Scientist: The target is a WXG100 family type VII secretion protein from a Microthrixaceae bacterium, possibly just one domain: MAQLGLDPEQMTQLSKTMKTEADSMDASAKKIDSKLRSAWWKGKDADKFRGDWEGRHRKALNDAARLLRDAAEHITRQVSEQNQASGH

The starting minibinder is: MSEEEEKDLFEELIELIKKAQQKKYLPNPSLVALLAILFAEVPFMPLFEDVKEIPEDDEDFDKELFEILENFVENRKKAFKKIIKQIKRLLKKE

Modelled complex:
């Protein structure tokens, strides 16, 4: 049996999971950023990690969350299109 | 989760992407989801390695900061496994 689309319930669950994980990444990035600003951690290792966080990792987390959220919304739209196509 | 288990799961994701591209019947949403997850997890690897290199016995290291970073790493590993399992289940239905 050829299937033109995937199981819409499983697609919806995947989309929901991706959105939840995107929200979790955003929350974690804010928590890490806030704690790095306030934590009493000094020295060469601290300077290196703060530099890497500010210069690379914070943006990577934000971009990843945006990518996951955008992909989840795309999946949700495809579920809607599949349901409409079955209306005939 | 060991480093070998993480590499096995990553290789499995690559194989899932190859299967999705070969089937022609797989809609763009499945390919978008696979690519989005690949691109979302790959940028985290440098952060995971940086967290591992934080000295555990650094007297000046803030315990709360370490817990936040360690929990983040563990939560991302769990999320990666969960999403891979959902994609595998999704792709088994033809």
């Amino acid at each position: 049996m050829a299937q033109l689309g995937l199981d819409p319930e499983q697609m919806t669950q995947l989309s929901k999971t991706m959105k939840t994980e995107a929200d979790s990444m955003d929350a974690s990035a804010k928590k890490i950023d806030s704690k790095l600003r306030s934590a009493w951690w000094k020295g060469k290792d601290a300077d290196k990690f703060r530099g890497d966080w500010e210069g690379r990792h914070r943006k990577a987390l934000n971009d990843a969350a945006r990518l996951l959220r955008d992909a989840a919304e795309h999946i949700t739209r495809q579920v809607s299109e599949q349901n409409q196509a079955s209306g005939h | 989760m060991s480093e070998e288990e993480e590499k096995d799961l990553f290789e499995e994701l690559i194989e899932l992407i190859k299967k999705a591209q070969q089937k022609k019947y797989l809609p763009n949403p499945s390919l978008v989801a696979l690519l989005a997850i690949l691109f979302a997890e790959v940028p985290f690897m440098p952060l995971f390695e940086d967290v591992k290199e934080i000295p555990e016995d650094d007297e000046d290291f803030d315990k709360e900061l370490f817990e936040i970073l360690e929990n983040f790493v563990e939560n991302r590993k769990k999320a990666f496994k969960k999403i891979i399992k959902q994609i595998k289940r999704l792709l088994k239905k033809e």

How does it sit?

Colleague: Its second helix runs along the target from Ile75 to Phe49, its third from Lys35 to Gln10, and the loop between them meets the target's Trp41. Every structure and binding verdict here is computed, not measured.

Scientist: Is predicted binding tighter or looser after binder edits Y25V, D60P, F61Y and I83T?

Colleague: Far looser, with no reliable pose. The binder's loop residue Phe61 originally rests on the target's Trp41, while the other three only graze the target. Proline restricts a loop's backbone, but no single edit can be blamed.

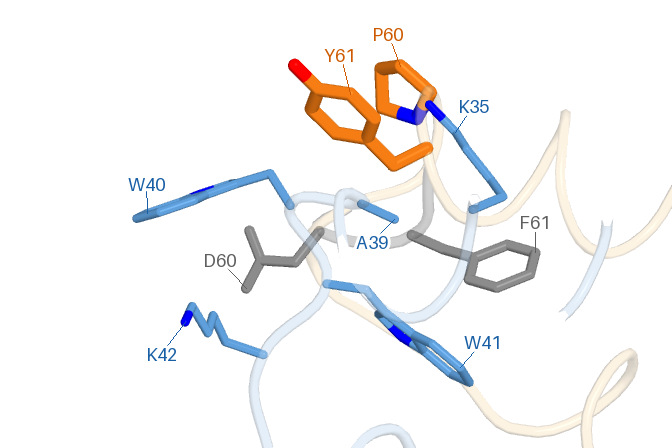
F61Y and D60P, overlaid on the earlier pose near target Trp40 and Trp41, with old side chains gray, new ones orange and target residues blue. The close-ups each come from a single predicted structure, whose polar contacts are dashed; the discussion ignores those that don't recur across predictions.

Scientist: I'm curious whether Y25L, F72R, K82H and I87L give a firmer predicted hold than the baseline.

Colleague: No, far less firm, and again the pose is uncertain. The binder's Phe72 normally lies against the target's Ser28, Ile32 and Leu61. Putting charge into that largely greasy patch is a plausible cause.

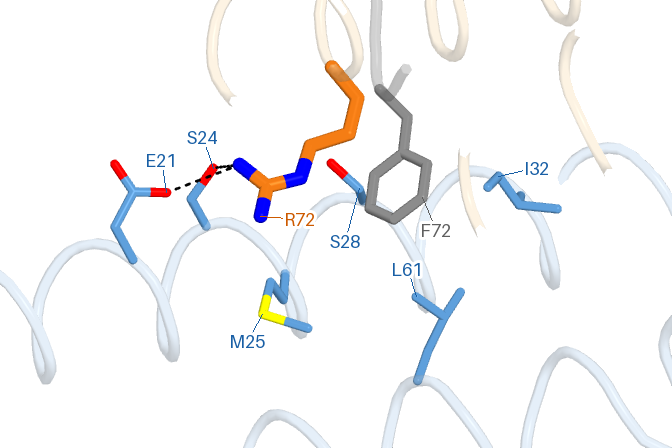
F72R beside target Ser28, Ile32 and Leu61.

Scientist: Would P29S, S30V, F44L and N71D change predicted binding?

Colleague: Yes, it strengthens, and this candidate becomes the baseline. On the binder's second helix, Ser29 trades proline's contact with target Met11 for His74 and hydrogen bonds to Gln78. Val30 adds nonpolar contact with target Leu6, and Leu44 meets target Ala60 and Leu61. The binder's Asp71 makes no lasting contact. The edits share the credit.

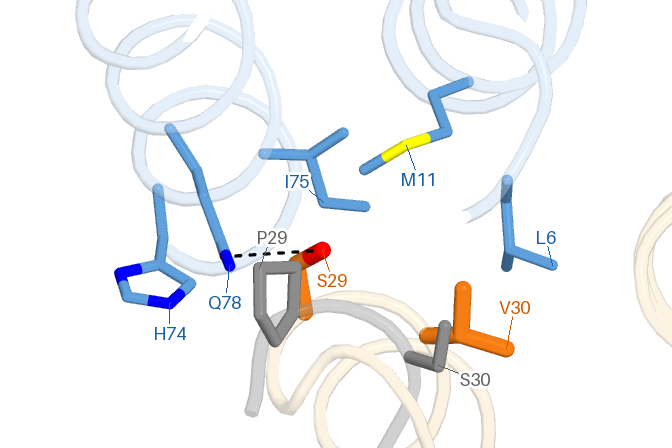
P29S and S30V near target Leu6, His74 and Gln78.

Scientist: Real talk, are D8K, R76S and F80A bad news for predicted binding?

Colleague: No, it's neutral news, so the baseline stays. Losing the binder's Arg76 removes a salt bridge to target Glu21 and packing on Met25, while the other two positions make no lasting contact. That bridge seems dispensable here.

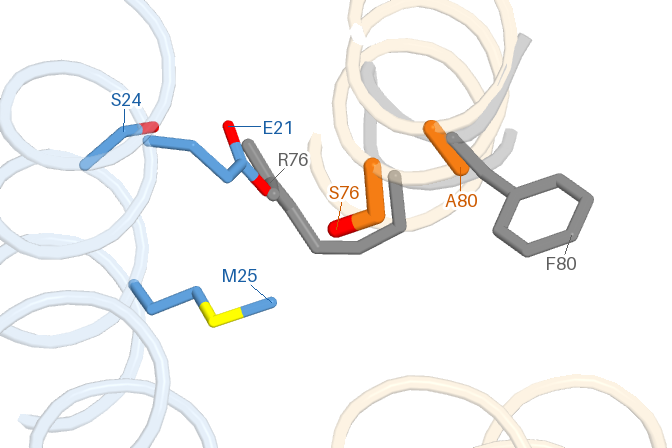
R76S and F80A near target Glu21 and Met25.

Scientist: Tighter or looser in the model after S29F, A36L and L90Y?

Colleague: Far looser. The binder's Phe29 cannot keep serine's hydrogen bonds to target Gln78. Its Tyr90 holds only target Met11, where leucine also reaches Leu6, Gln10 and Leu14. Its Leu36 does gain target Ala71, so the aromatics are likelier suspects.

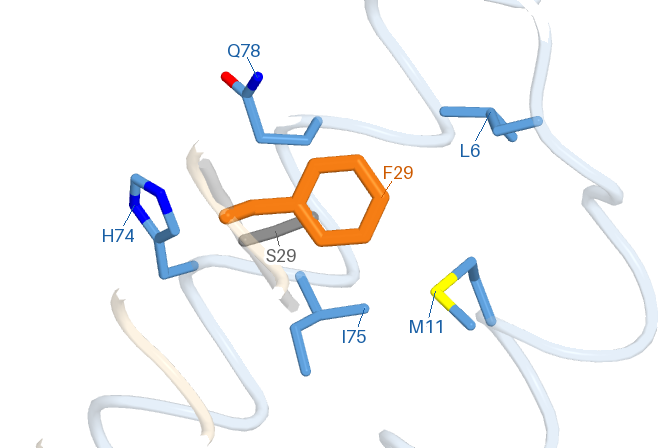
S29F near target Met11, Ile75 and Gln78.

Scientist: Do P27V, A36I, I37V and R76Y hold the target more firmly?

Colleague: No, less firmly, by prediction. The binder's Val27 loses proline's contact with target Leu6, Val37 falls out of reach, and Tyr76 cannot form a salt bridge with target Glu21. Binder Ile36 adds target Ala71, apparently without making up the losses.

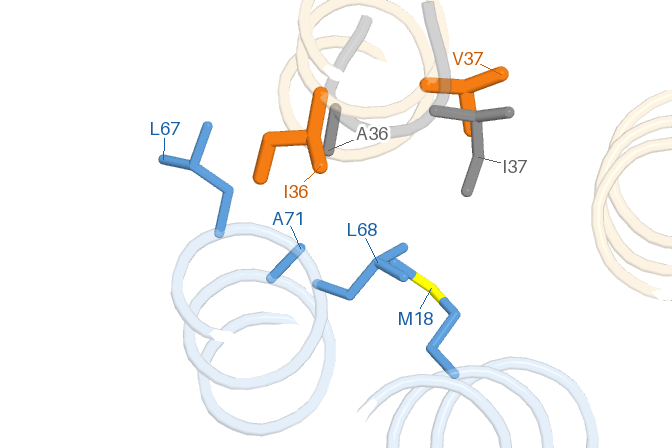
A36I and I37V near target Leu67, Leu68 and Ala71.

Scientist: Would V32L, A36K, L47T and K93H make any difference?

Colleague: Yes, predicted binding is far weaker and the pose shifts. The binder's Leu47 covers the target's Phe49, Trp53 and His57, whereas threonine keeps only His57. A small polar side chain probably suits those rings poorly, though the shift clouds the blame.

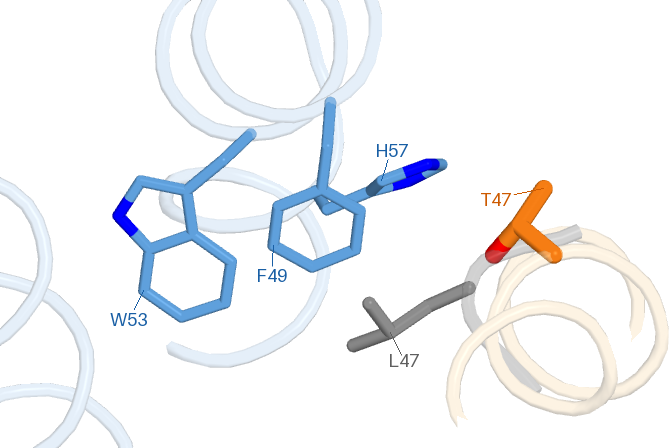
L47T beside target Phe49, Trp53 and His57.

Scientist: Are F61I, I68S, Q86T and L90H bad news?

Colleague: Yes, predicted binding suffers. The binder's Ile61 still meets target Trp41, but Ser68 loses target Lys31, Thr86 loses the hydrogen bond to target Thr17, and His90 loses target Met11 and Leu14. Shorter or more polar side chains seem to thin the third helix's grip.

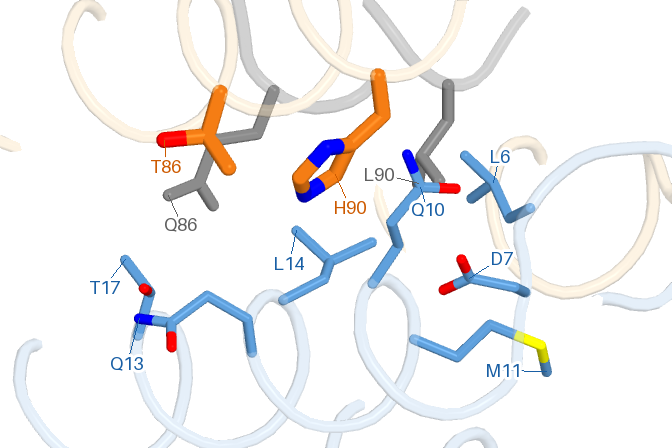
L90H and Q86T near target Met11, Leu14 and Thr17.

Scientist: Tighter or looser after P46D, A79K and Q86L?

Colleague: Far looser in the prediction, with a shifted pose. The binder's Asp46 loses proline's contact with target Arg56, and Lys79 touches target Glu21 without forming a salt bridge. Binder Leu86 still packs against target Leu14 and Thr17 but cannot supply glutamine's hydrogen bond, which may contribute.

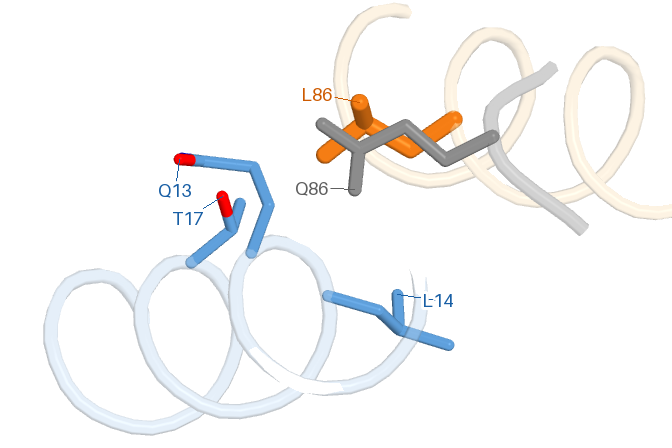
Q86L beside target Gln13, Leu14 and Thr17.

Scientist: I'd like to know whether P43A, L69T and I83T give a firmer hold.

Colleague: No, a weaker one is expected. The binder's Leu69 packs against target Ile32 and Phe49, and its Ile83 against target Met18. Both threonines merely brush the target, suggesting these third-helix positions need nonpolar bulk. Position 43 is marginal either way.

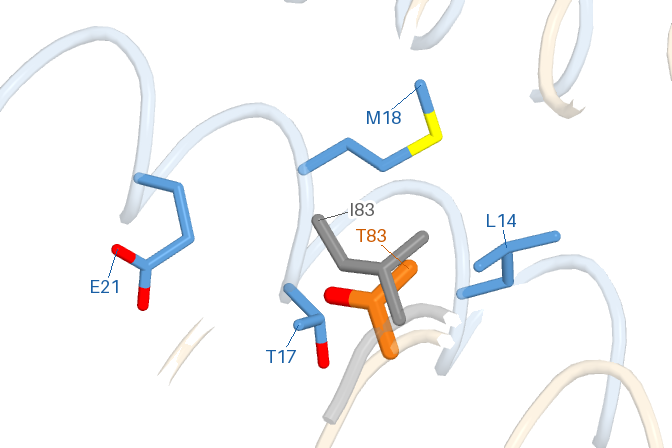
I83T near target Leu14, Thr17 and Met18.

Scientist: Would E41Y, F61I and I68L bind any differently?

Colleague: Yes, more strongly in the model, and all three carry forward. Binder Tyr41 hydrogen bonds to target Glu21 and touches Met25, where glutamate makes no lasting contact. Binder Leu68 adds target Ile32 to its contacts with Lys31 and Lys35, and binder Ile61 keeps target Trp41. Better packing may explain the gain, despite binder Ser29 losing a hydrogen bond to target Gln78.

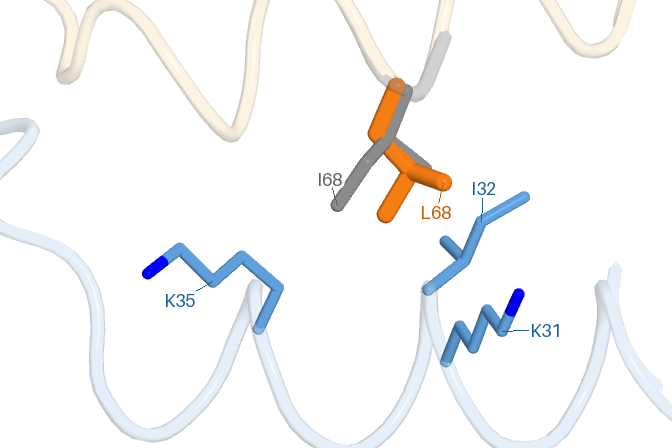
I68L beside target Lys31, Ile32 and Lys35.

Scientist: Honestly, is A79G bad news?

Colleague: No, the prediction is neutral, and the baseline stands. Without its methyl group, binder position 79 hardly reaches target Glu21, but the binder's Ile83 picks up that contact, perhaps compensating.

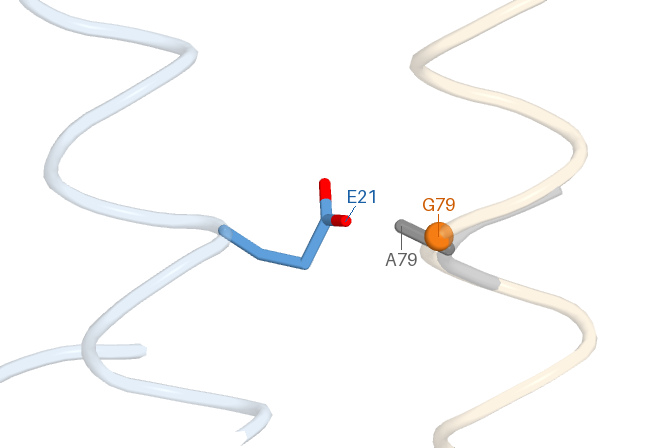
A79G beside target Glu21.

Scientist: Tighter or looser after L68W, L69I and I83S?

Colleague: Far looser, as computed. The binder's Trp68 and Ile69 both lose target Ile32, and its Ser83 loses the packing on target Met18. Shape probably matters as well as greasiness, since neither a large ring nor a differently branched chain reproduces the leucines' fit.

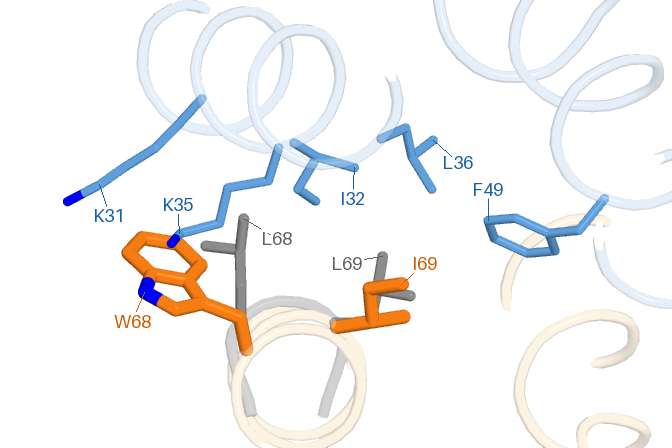
L68W and L69I near target Ile32, Lys35 and Phe49.

Scientist: Does S29A leave the target more firmly bound?

Colleague: No, about as firmly in the model, so serine stays. In this baseline the binder's Ser29 only skims the target. Alanine touches target Ile75 and hydrogen bonds to Gln78 through its backbone, so the hydroxyl looks optional.

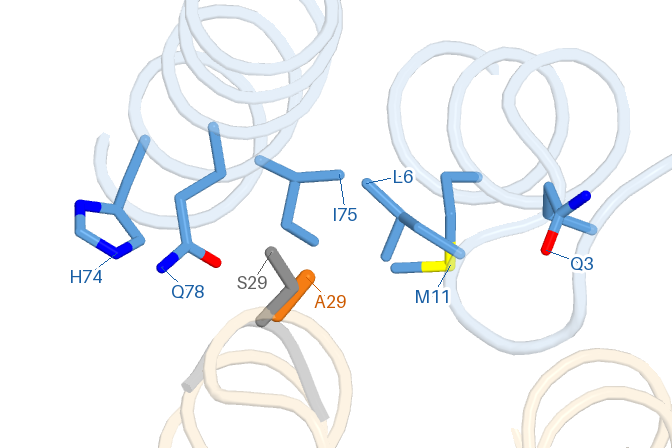
S29A near target Ile75 and Gln78.

Scientist: Would A36L alone change anything?

Colleague: Yes, predicted binding strengthens, making this the baseline. Alanine at binder position 36 scarcely reaches the target, while leucine packs against its Asp70 and Ala71, plausibly filling spare room. Binder Ser29 regains a hydrogen bond to target Gln78, though binder Tyr41 loses its bond to target Glu21. The earlier candidate containing A36L probably suffered from its other edits.

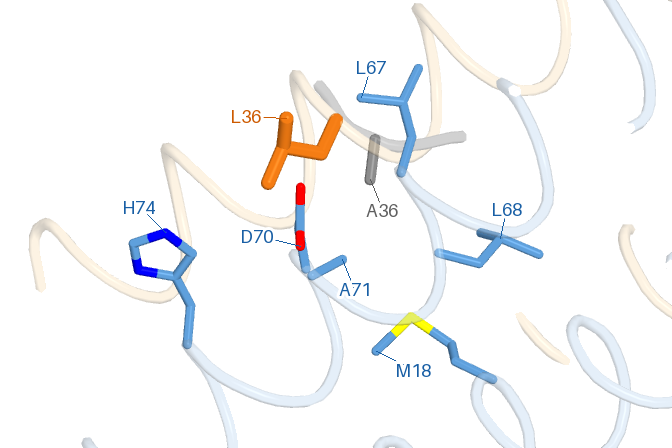
A36L near target Leu67, Asp70 and Ala71.

Scientist: Real talk, are A40F, P46Q, F72E and Q86N bad news?

Colleague: Yes, predicted binding drops sharply. The binder's Phe40 loses alanine's contact with target Leu68, perhaps being too bulky. Binder Glu72 gains a salt bridge to target Lys31 and a hydrogen bond to Ser28 but loses Leu61. Binder Asn86 keeps the bond to target Thr17 without glutamine's packing. The new polar contacts don't rescue this combination.

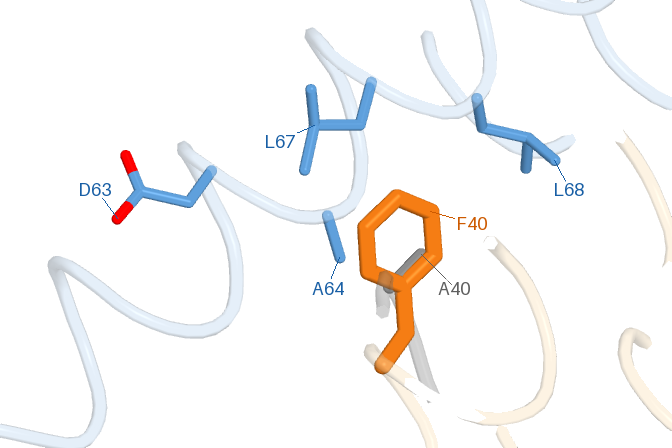
A40F near target Ala64, Leu67 and Leu68.

Scientist: Tighter or looser after V51A?

Colleague: Neither, really, in the model, so valine stays. Alanine mostly gives up the contact with target Phe49, but the binder's Leu69 also covers that ring, which may explain the tolerance.

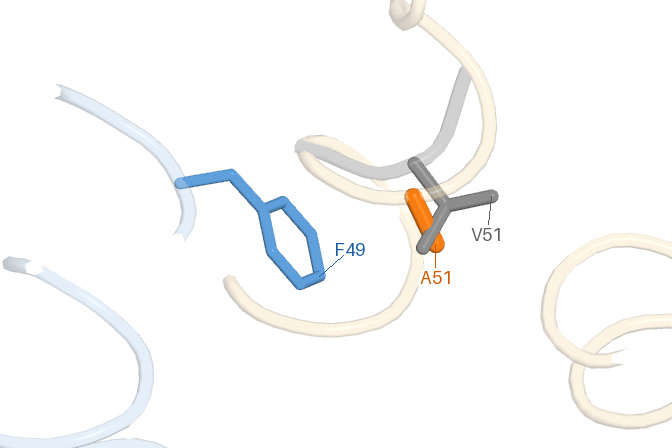
V51A beside target Phe49.

Scientist: I wonder whether L36A, F39N and I87L hold more firmly than the baseline.

Colleague: No, less firmly, the model says. Binder Ala36 meets target Ala64 instead of Asp70 and Ala71, Asn39 loses a faint contact with target Leu67, and Leu87 only grazes target Leu14. The result fits leucine's value at position 36 without isolating it.

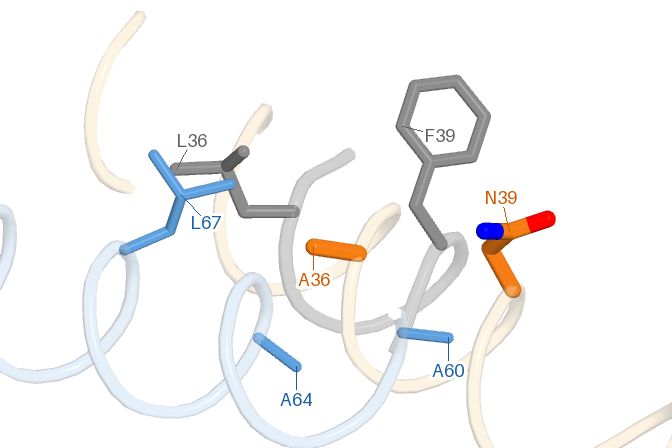
L36A and F39N near target Ala64 and Leu67, with the old binder overlaid on the new pose.

Scientist: Would P27G, I37F and Q86M bind any differently?

Colleague: Yes, more weakly by prediction. Binder Gly27 loses proline's packing against target Leu6 and Gln78, and may loosen its loop. Binder Met86 adds target Gln13 but drops the hydrogen bond to Thr17. Those losses seem to outweigh binder Phe37's extra contact with target Leu68.

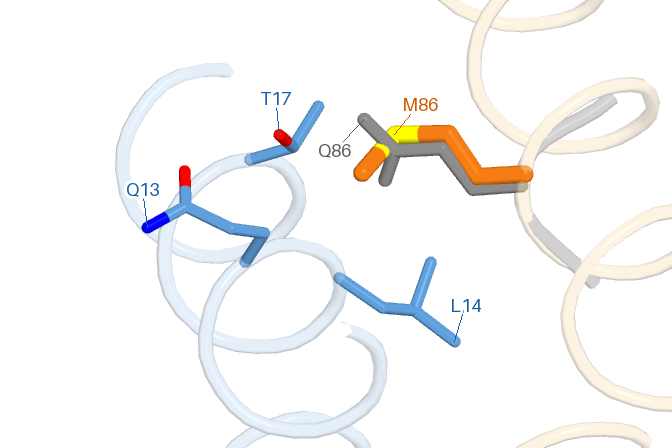
Q86M beside target Gln13, Leu14 and Thr17.

Scientist: Which design comes out best?

Colleague: The one carrying P29S, S30V, A36L, E41Y, F44L, F61I, I68L and N71D. It has a confidently modelled interface and far better predicted binding than the start: MSEEEEKDLFEELIELIKKAQQKKYLPNSVLVALLLILFAYVPLMPLFEDVKEIPEDDEDIDKELFELLEDFVENRKKAFKKIIKQIKRLLKKE

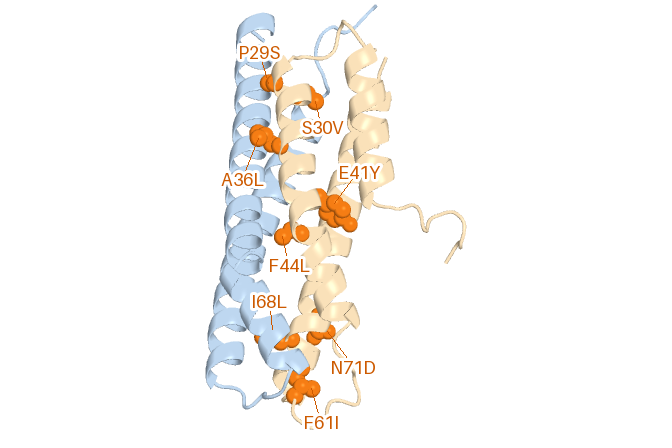
The final complex, with the target pale blue, the binder pale orange and side chains that differ from the start as orange spheres.

Scientist: So what does this target want?

Colleague: The predictions favor well-fitted nonpolar side chains along two helices. On the binder's second helix, that means Val30 against target Leu6, Leu36 against target Ala71, little Ala40 against target Ala64, Leu44 against target Leu61, and Leu47 against target Trp53. On its third, Leu68, Leu69 and Phe72 surround target Ile32, Ile83 meets target Met18, and Ile87 and Leu90 cover the patch around target Leu14 and Met11.

They also favor keeping the binder's Pro27, a small residue at 29, a nonpolar one at 61 for target Trp41, and Gln86, which both packs and hydrogen bonds to target Thr17. Binder positions 51 and 79 tolerate trimming. Avoid charge at 72, small polar residues at 47, 68, 69 or 83, and big rings at 29, 40, 68 or 90. Those warnings come from combined edits, and only Leu36 shows a predicted gain on its own.